Designing an antibody against a PqqD family protein

The starting design is an antibody Fv, a paired heavy-chain and light-chain variable domain, set against a PqqD family protein from Lactobacillales.

The target sequence, possibly one domain of the protein, is: MFELLLDTEFLTFSDQAVLVKEGYIFEINETGEEIIRMIIKGNDIDDIKLYLFEKFNVVDKHELDNDVDNFVEFLLKNELARRVL

The starting design is: VH: DVQLQESGPSLVKPSQTLSLTCSVTGDTRNSPEFSWIRKFPGNRLEYMGYVFKRFFTFYNPSLKSRISITRDTSKNQYYLDLNSVTTEDTATYYCANDYDLYWGQGTLVTVSA VL: DIVLTQSPATLSVTPGNSVSLSCRASQSVSNYLHWYQQKSHESPRLLIKYASTRMSGIPSRFRGRGRGTRFRLSINSVETEDFGMYFCQQDKSALPTFGGGTKLEIK

This is the structural model for those sequences.
Amino acid sequence: MFELLLDTEFLTFSDQAVLVKEGYIFEINETGEEIIRMIIKGNDIDDIKLYLFEKFNVVDKHELDNDVDNFVEFLLKNELARRVL
Amino acid sequence: DVQLQESGPSLVKPSQTLSLTCSVTGDTRNSPEFSWIRKFPGNRLEYMGYVFKRFFTFYNPSLKSRISITRDTSKNQYYLDLNSVTTEDTATYYCANDYDLYWGQGTLVTVSA
Amino acid sequence: DIVLTQSPATLSVTPGNSVSLSCRASQSVSNYLHWYQQKSHESPRLLIKYASTRMSGIPSRFRGRGRGTRFRLSINSVETEDFGMYFCQQDKSALPTFGGGTKLEIK
């Protein structure tokens, strides 16, 4: 389980989502936005992987899983998110 | 292993857009991060921005209004566009992959009237 | 932005002697401090990751240490192939930054 930190802002405009942390702006792509919204709703990483696998008819599940893992590790390293029980 | 090669013009006029291509070969499936970095005369290195596959793009705040980094997965290419250049943008431009483990050879771009 | 200050700017050494290069960060970067070597007409080469982890193929005479705001790169018994520029880089923050470099040159 993960959650965004309190000082991480998730902002959406008509065609662009961003995360904002300490003045840094991360331009979130459509797939990244889906992951962030699922985190906010309380989904775990396995739920996220399954959803993306089915939504995008992914051929290489190992690459997708690795990509999701790397994105989550990026969120944790940059203190955009933290693990919760 | 991954190999990167920068290409594009070596001379750009002030106020124009600097456009570079990074061609990537090798297996990048486990290498999600791609970046553009430049080295100014006098050996100062500056991180311009990075793309994390299809999830996000980050730009150096000092370049935010002028920079665009895009990709074409079918060609395995990444692109840098830097708008409204000045002579201060003269530098050697590098692309890098896998958290800056693999670097291209670099390309010198001179901005001059 | 996290500023990295490298010292000295230039270090002259006779091959066979040992040297130590300094990198100081304007705020804590934990162990997210990395060292690159750049020889003339080459691209940067990653030597040390996470302050002290040597990359594959990097000779054991290269050793990194430090944490927080103070870091050093040591080169024991400098060889002629070691001359060039050395940069520290942090990626603790979302914007990675580089130090100004130390030029290692033959005395």

Numbering runs sequentially along each chain, not by an antibody scheme. All structures and outcomes here are computed predictions, and none has been checked by experiment.

CDR-H2 supplies much of the contact. Heavy-chain Y50, F52, F55, F56 and F58 cover a surface that includes target F26, I28, I35, F71 and F74. The backbones of heavy-chain F55 and T57 hydrogen-bond to those of target N29 and E27. Heavy-chain K53 forms salt bridges with target E63 and D67, and heavy-chain K64 with target E27. CDR-H1 lies along the target helix bearing E63, N66 and N70, while the light chain reaches target Y24, F26 and K77. This is our first working design.

Q: What is your best estimate: does heavy-chain P32G strengthen, weaken or preserve binding?

A: It weakens it, by this estimate. The proline in CDR-H1 rests against target N70, and glycine gives up that contact. Having no side chain, it probably leaves a gap and a looser loop. We keep proline.

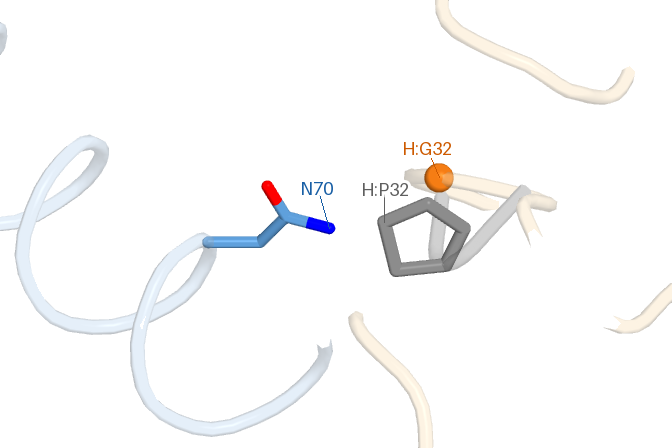
Heavy-chain P32G beside target N70, with the old side chain gray, the new one orange and target residues blue. These views use one predicted model apiece and draw its polar contacts as dashes; the discussion ignores those that don't recur across predictions.

Q: Would you label heavy-chain P32V a gain, a loss or neutral for binding?

A: A predicted gain. Valine keeps the contact with target N70 and also reaches D67, suggesting that a small branched side chain fits this helix face better. Hydrogen bonds appear from heavy-chain Y99 to target N70 and from light-chain A94 to target N78, while one from heavy-chain N30 to target N66 goes. P32V enters the working design.

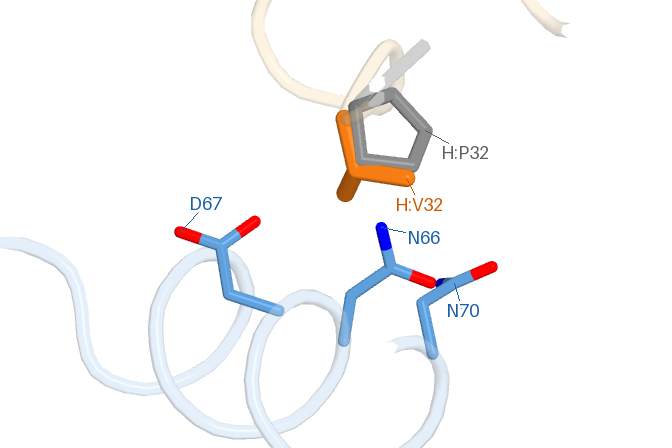
Heavy-chain P32V with target N66, D67 and N70.

Q: Is binding lower or higher after heavy-chain E33Q + Y99R and light-chain A94P?

A: Higher, as modelled. Heavy-chain position 33 makes no lasting contact either way, and R99 lacks the tyrosine's hydrogen bond to target N70. Light-chain P94 still lies against target Y24 and F26 but loses the backbone bond to N78. These contacts do not explain the gain. Proline may stiffen CDR-L3, and the added net positive charge may suit an acidic target. All three substitutions are carried forward.

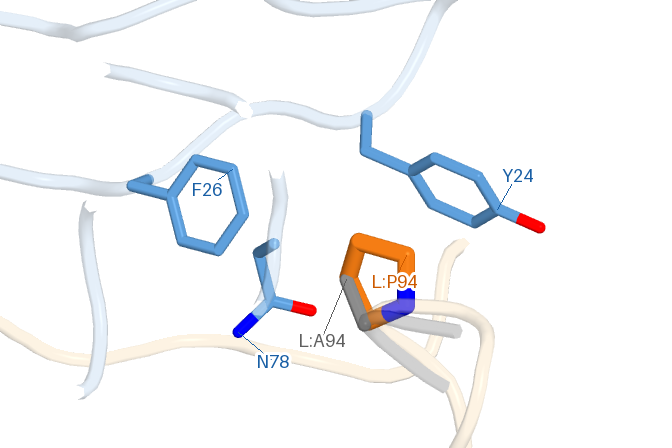
Light-chain A94P with target Y24, F26 and N78.

Q: How would heavy-chain R29T + F55H and light-chain Y32H change engagement with the target?

A: They are predicted to weaken it greatly. Heavy-chain H55 keeps the backbone bond and adds hydrogen bonds to target N29 and D67, but loses the phenylalanine's contact with G32 and I35. A polar ring may be a poor filler for this partly hydrophobic pocket. Heavy-chain T29 also lets go of target E63, and light-chain H32 of target K77, so the blame may be shared. The working design stands.

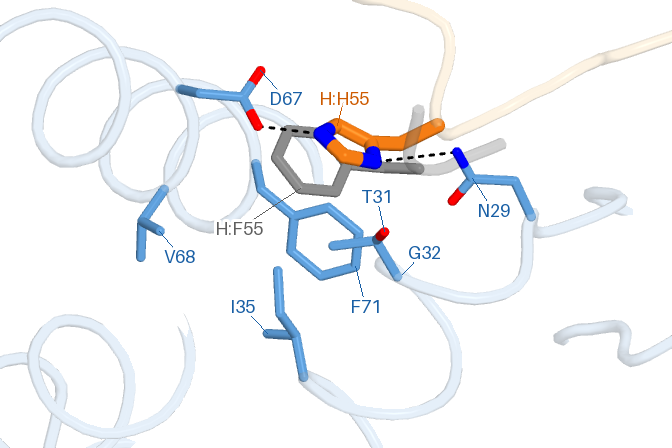
Heavy-chain F55H among target N29, T31, G32, I35, D67 and F71.

Q: If we built heavy-chain R54L + T57D and light-chain Y32R, would it beat the working design?

A: Probably not; it is expected to fall far short. Heavy-chain L54 trades the arginine's salt bridge with target D67 for simple contact there and a backbone bond to N29. Heavy-chain D57 still pairs with the backbone of target E27, but puts an acid beside an acid. Light-chain R32 bonds to the backbone of target K77, again bringing like charges together, and light-chain D91 loses its bond to that lysine. Repulsion is a plausible cause. We keep none of these.

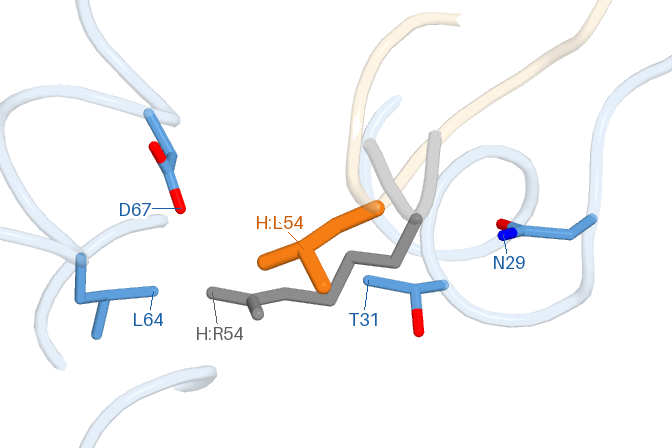
Heavy-chain R54L with target N29, T31, L64 and D67.

Q: By your estimate, do heavy-chain V32P and light-chain M55V + P94A strengthen, weaken or preserve binding?

A: They weaken it, by this estimate. Two of these restore starting residues. Heavy-chain P32 touches target N70 as valine does, and light-chain A94 regains its bond to target N78. Light-chain position 55 stays clear of the target. The contacts offer little explanation, though the result agrees with the earlier preference for valine. The working design is unchanged.

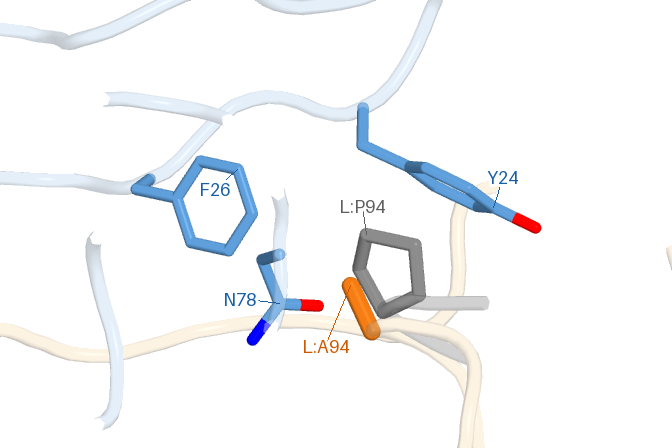
Light-chain P94A with target Y24, F26 and N78.

Q: Gain, loss or neutral: how would you label heavy-chain R29H + R99S and light-chain Y32E?

A: A predicted loss. Heavy-chain H29 stays against target E63 and hydrogen-bonds to D60, while light-chain E32 replaces ring contact with a salt bridge to target K77. Heavy-chain position 99 has no stable contact before or after. The new bonds look attractive, but removing two arginines and adding a glutamate may cost more against this acidic target. We set the design aside.

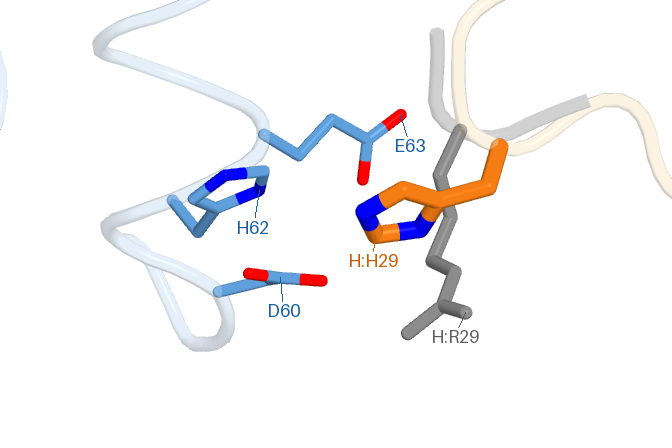
Heavy-chain R29H with target D60, H62 and E63.

Q: Does binding come out lower or higher with heavy-chain Y50F + F55M and light-chain P94L?

A: Lower, in the prediction. Heavy-chain F50 meets target F74 as tyrosine does. Heavy-chain M55 keeps the phenylalanine's partners and adds target V68, and light-chain L94 extends to target K21 and N78, although heavy-chain R29 leaves target E63. Wider contact need not mean a better fit: flexible side chains replace two rigid rings and may cost more to hold still. None is adopted.

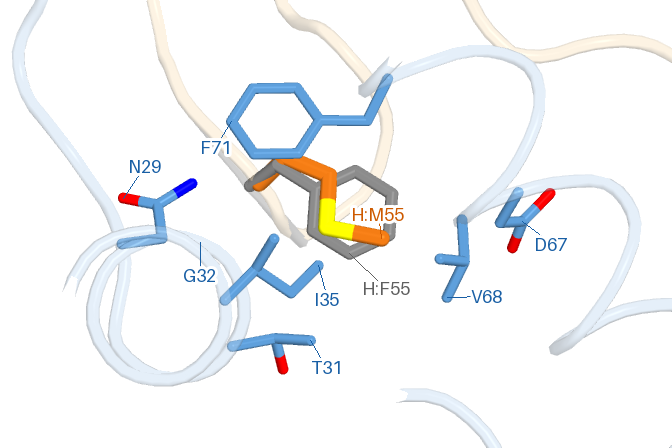
Heavy-chain F55M among target T31, G32, I35, D67, V68 and F71.

Q: What would light-chain Y32V + P94G + L95I do to engagement with the target?

A: They are expected to weaken it sharply. Light-chain V32 no longer reaches target K77. Light-chain G94 gives up the proline's seat on target Y24 and F26, only grazing Y24 and N78, and I95 brushes Y24 as lightly as leucine does. The light chain seems to lose much of its footing, despite a new salt bridge from its K92 to target E79. The working design stays.

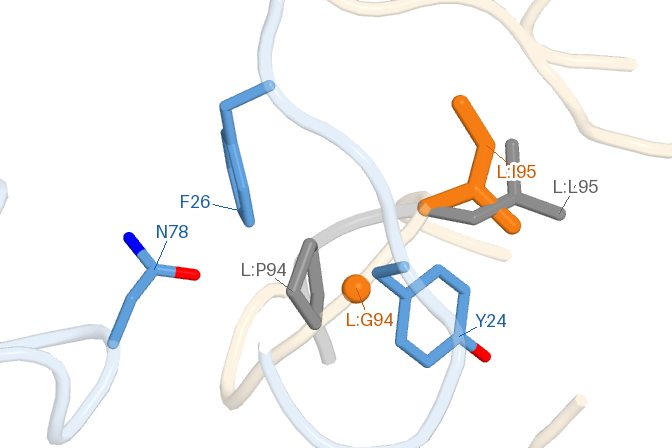
Light-chain P94G + L95I with target Y24, F26 and N78.

Q: Would a design with heavy-chain F52Y + K53Y and light-chain D91E outdo the working design?

A: Probably not; the model puts it far behind. Heavy-chain Y52 gains a bond to the backbone of target N70 but loses contact with F71. Heavy-chain Y53 offers a hydrogen bond to target D67 in place of salt bridges to E63 and D67. Light-chain E91 keeps the bond to target K77. Losing the lysine between two acids is a likely cost, though it is not tested alone. We discard all three.

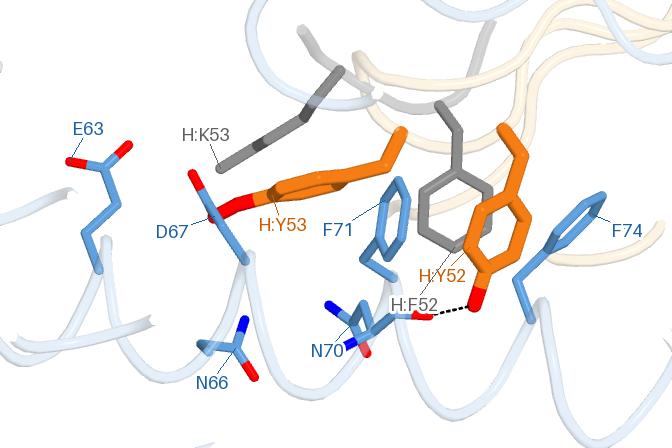
Heavy-chain F52Y + K53Y with target E63, D67, N70, F71 and F74.

Q: Do you estimate that heavy-chain R54D + D98T + L101D strengthens, weakens or preserves binding?

A: It strengthens it, by this estimate. Heavy-chain D54 loses the salt bridge to target D67 and only skims N29, T31 and G32. Heavy-chain positions 98 and 101, in CDR-H3, have no lasting target contact before or after. Heavy-chain R29 gains a salt bridge to target D60, but the cause of the improvement is unclear and may be indirect. Arginine at heavy-chain 54 is evidently dispensable here, and net charge cannot be the whole story. This becomes the working design.

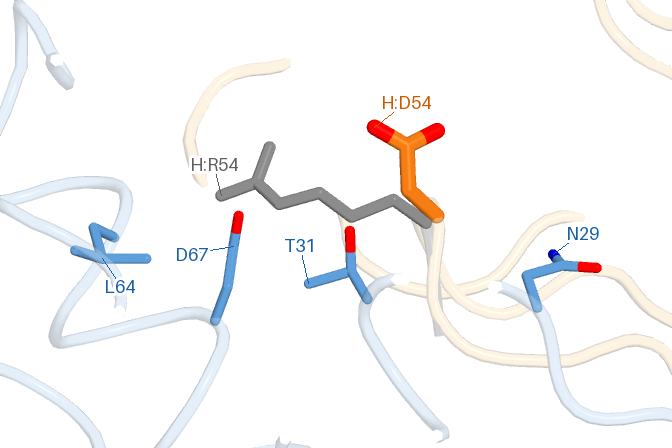
Heavy-chain R54D with target N29, T31, L64 and D67.

Q: Which label fits heavy-chain F56L + Y59S and light-chain Y32L: gain, loss or neutral?

A: Neutral, as predicted. Heavy-chain L56 reaches the same target residues as phenylalanine, F26, I28, F71 and F74, so this site seems to need hydrophobic bulk more than a ring. Heavy-chain S59 drops the contact with target E27, and light-chain L32 only grazes target K77, with little net effect. We keep the working design.

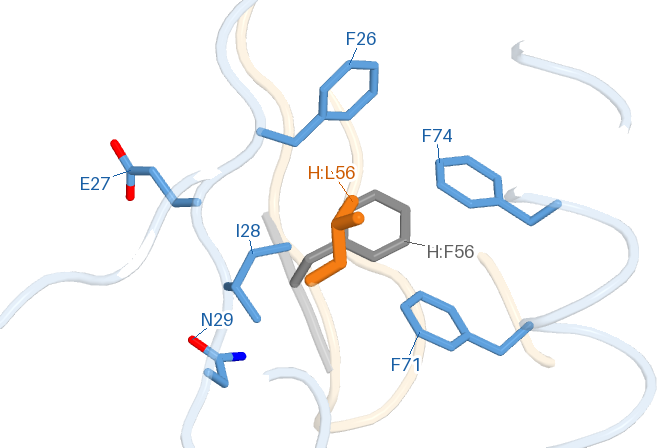
Heavy-chain F56L among target F26, I28, F71 and F74.

Q: Is binding lower or higher after heavy-chain D54Y?

A: Neither; it is computed to be essentially the same. Where aspartate skims the surface, tyrosine lies against target T31 and D67 and hydrogen-bonds to D67. Such different residues doing equally well suggests a tolerant position at the edge of the interface. Aspartate stays.

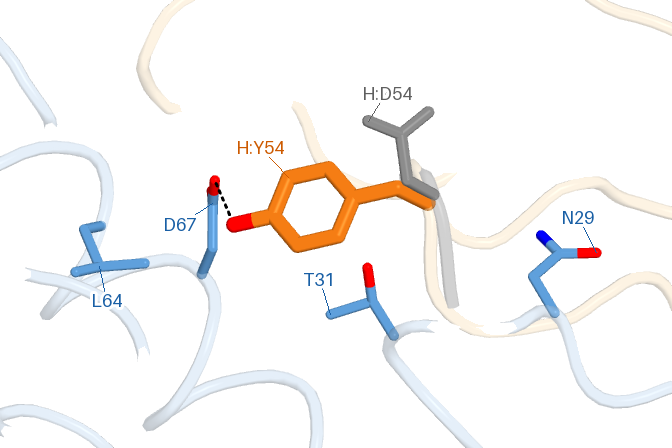
Heavy-chain D54Y with target N29, T31, L64 and D67.

Q: How would engagement change with heavy-chain V32H + F55N and light-chain D91E?

A: It is predicted to weaken severely. The model cannot place this antibody reliably, so its new contacts are unknown. Before the change, heavy-chain V32 touches target N70, heavy-chain F55 fills the pocket by target I35 and F71, and light-chain D91 bonds to target K77. A small polar asparagine in that pocket is a reasonable suspect, but the other substitutions may contribute. Nothing carries forward.

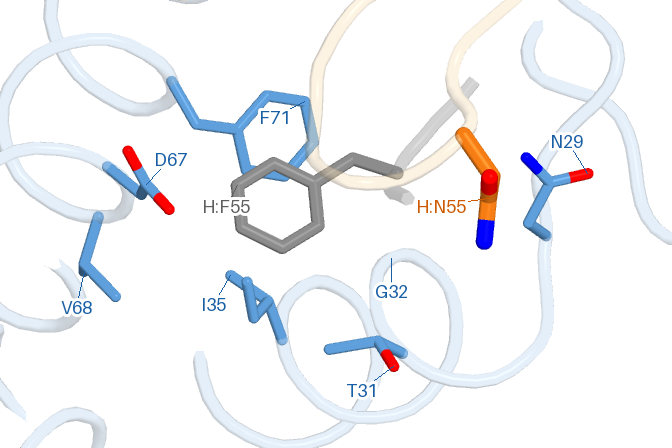
Heavy-chain F55N, laid onto the working design's pose, among target N29, T31, G32, I35, D67 and F71.

Q: Suppose we built heavy-chain F52M. Would it bind better than the working design?

A: Probably not; they are expected to be about even. Methionine covers target N70, F71 and F74 just as phenylalanine does, so a nonpolar side chain of similar size appears sufficient. The salt bridge from heavy-chain R29 to target D60 disappears without evident cost. We retain phenylalanine.

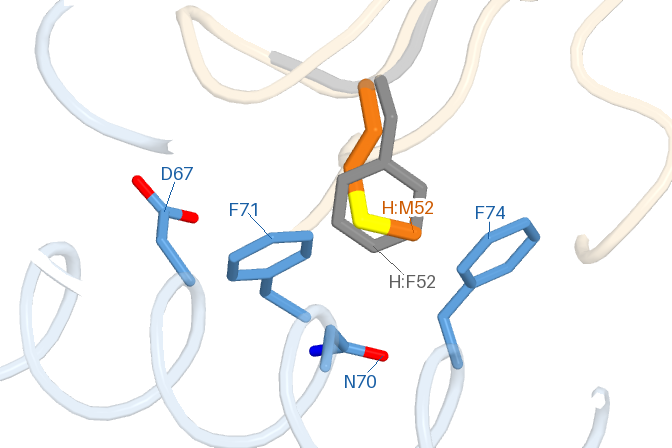
Heavy-chain F52M with target D67, N70, F71 and F74.

Q: What is your estimate for heavy-chain Y59V: is binding strengthened, weakened or preserved?

A: Preserved, by this estimate. Valine loses the tyrosine's contact with target E27, while heavy-chain P61 settles against target Y24. As with serine earlier, the tyrosine's contact seems to matter little. The working design remains as it is.

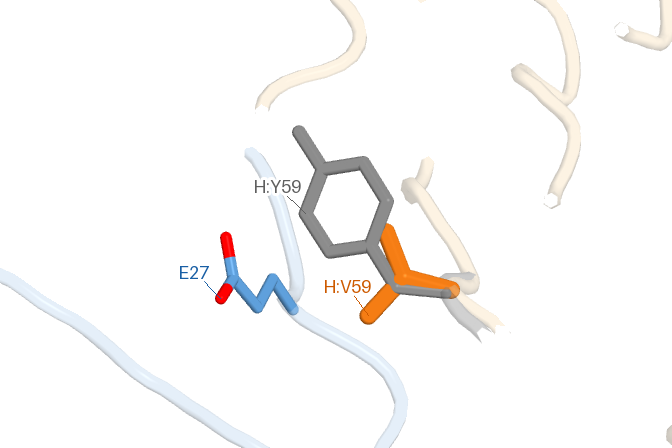
Heavy-chain Y59V beside target E27.

Q: Would you call heavy-chain F56W + F58I + Y59D a gain, a loss or neutral?

A: A large predicted loss. Heavy-chain W56 keeps the old partners and extends to target L19, L75 and L80, while heavy-chain I58 still meets target Y24 and F26. Heavy-chain D59 puts a negative charge close to target E27. Since serine and valine are tolerated there, repulsion is a likelier problem than the missing tyrosine. Tryptophan may also crowd its site. We reject this design.

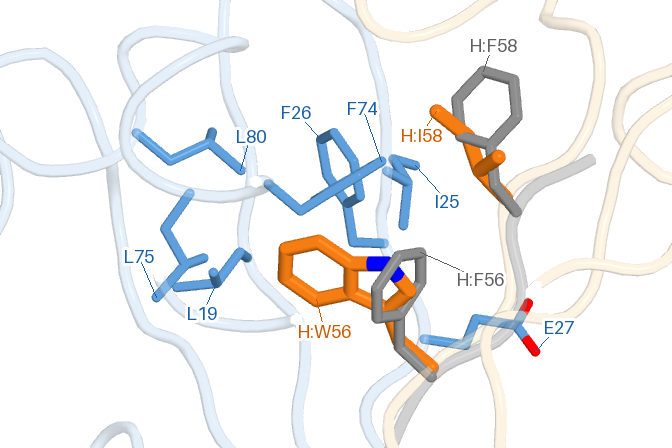
Heavy-chain F56W + F58I with target L19, F26, F74, L75 and L80.

The best design overall carries heavy-chain P32V + E33Q + R54D + D98T + Y99R + L101D and light-chain A94P. It is predicted to bind far better than the start, with a confidently modelled interface in which heavy-chain R99 now hydrogen-bonds to target N70.

Its sequence is: VH: DVQLQESGPSLVKPSQTLSLTCSVTGDTRNSVQFSWIRKFPGNRLEYMGYVFKDFFTFYNPSLKSRISITRDTSKNQYYLDLNSVTTEDTATYYCANTRDDYWGQGTLVTVSA VL: DIVLTQSPATLSVTPGNSVSLSCRASQSVSNYLHWYQQKSHESPRLLIKYASTRMSGIPSRFRGRGRGTRFRLSINSVETEDFGMYFCQQDKSPLPTFGGGTKLEIK

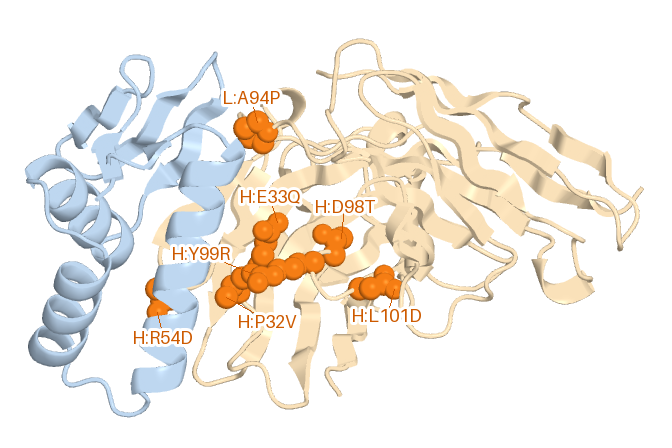
The final complex, with the target pale blue, the binder pale orange and side chains that differ from the start as orange spheres.

What, then, does this target want? The predictions favor a hydrophobic CDR-H2 over target F26, I28, I35, F71 and F74, with backbone bonds to target E27 and N29. Heavy-chain 55 does best as phenylalanine, although its replacements all come with other substitutions. Heavy-chain 52 also accepts methionine and 56 appears to accept leucine, while aromatic heavy-chain Y50 and F58 complete the patch.

Around that core, the predictions favor valine at heavy-chain 32 against target N70, lysine at heavy-chain 53 between target E63 and D67, proline at light-chain 94 against target Y24 and F26, and a sizeable uncharged residue at light-chain 32 near target K77. Heavy-chain 54 and 59 allow more freedom. They argue against acids near target E27, polar residues at heavy-chain 55, and glycine at heavy-chain 32 or light-chain 94. An extra hydrogen bond or salt bridge is not, in itself, a sign of better predicted binding.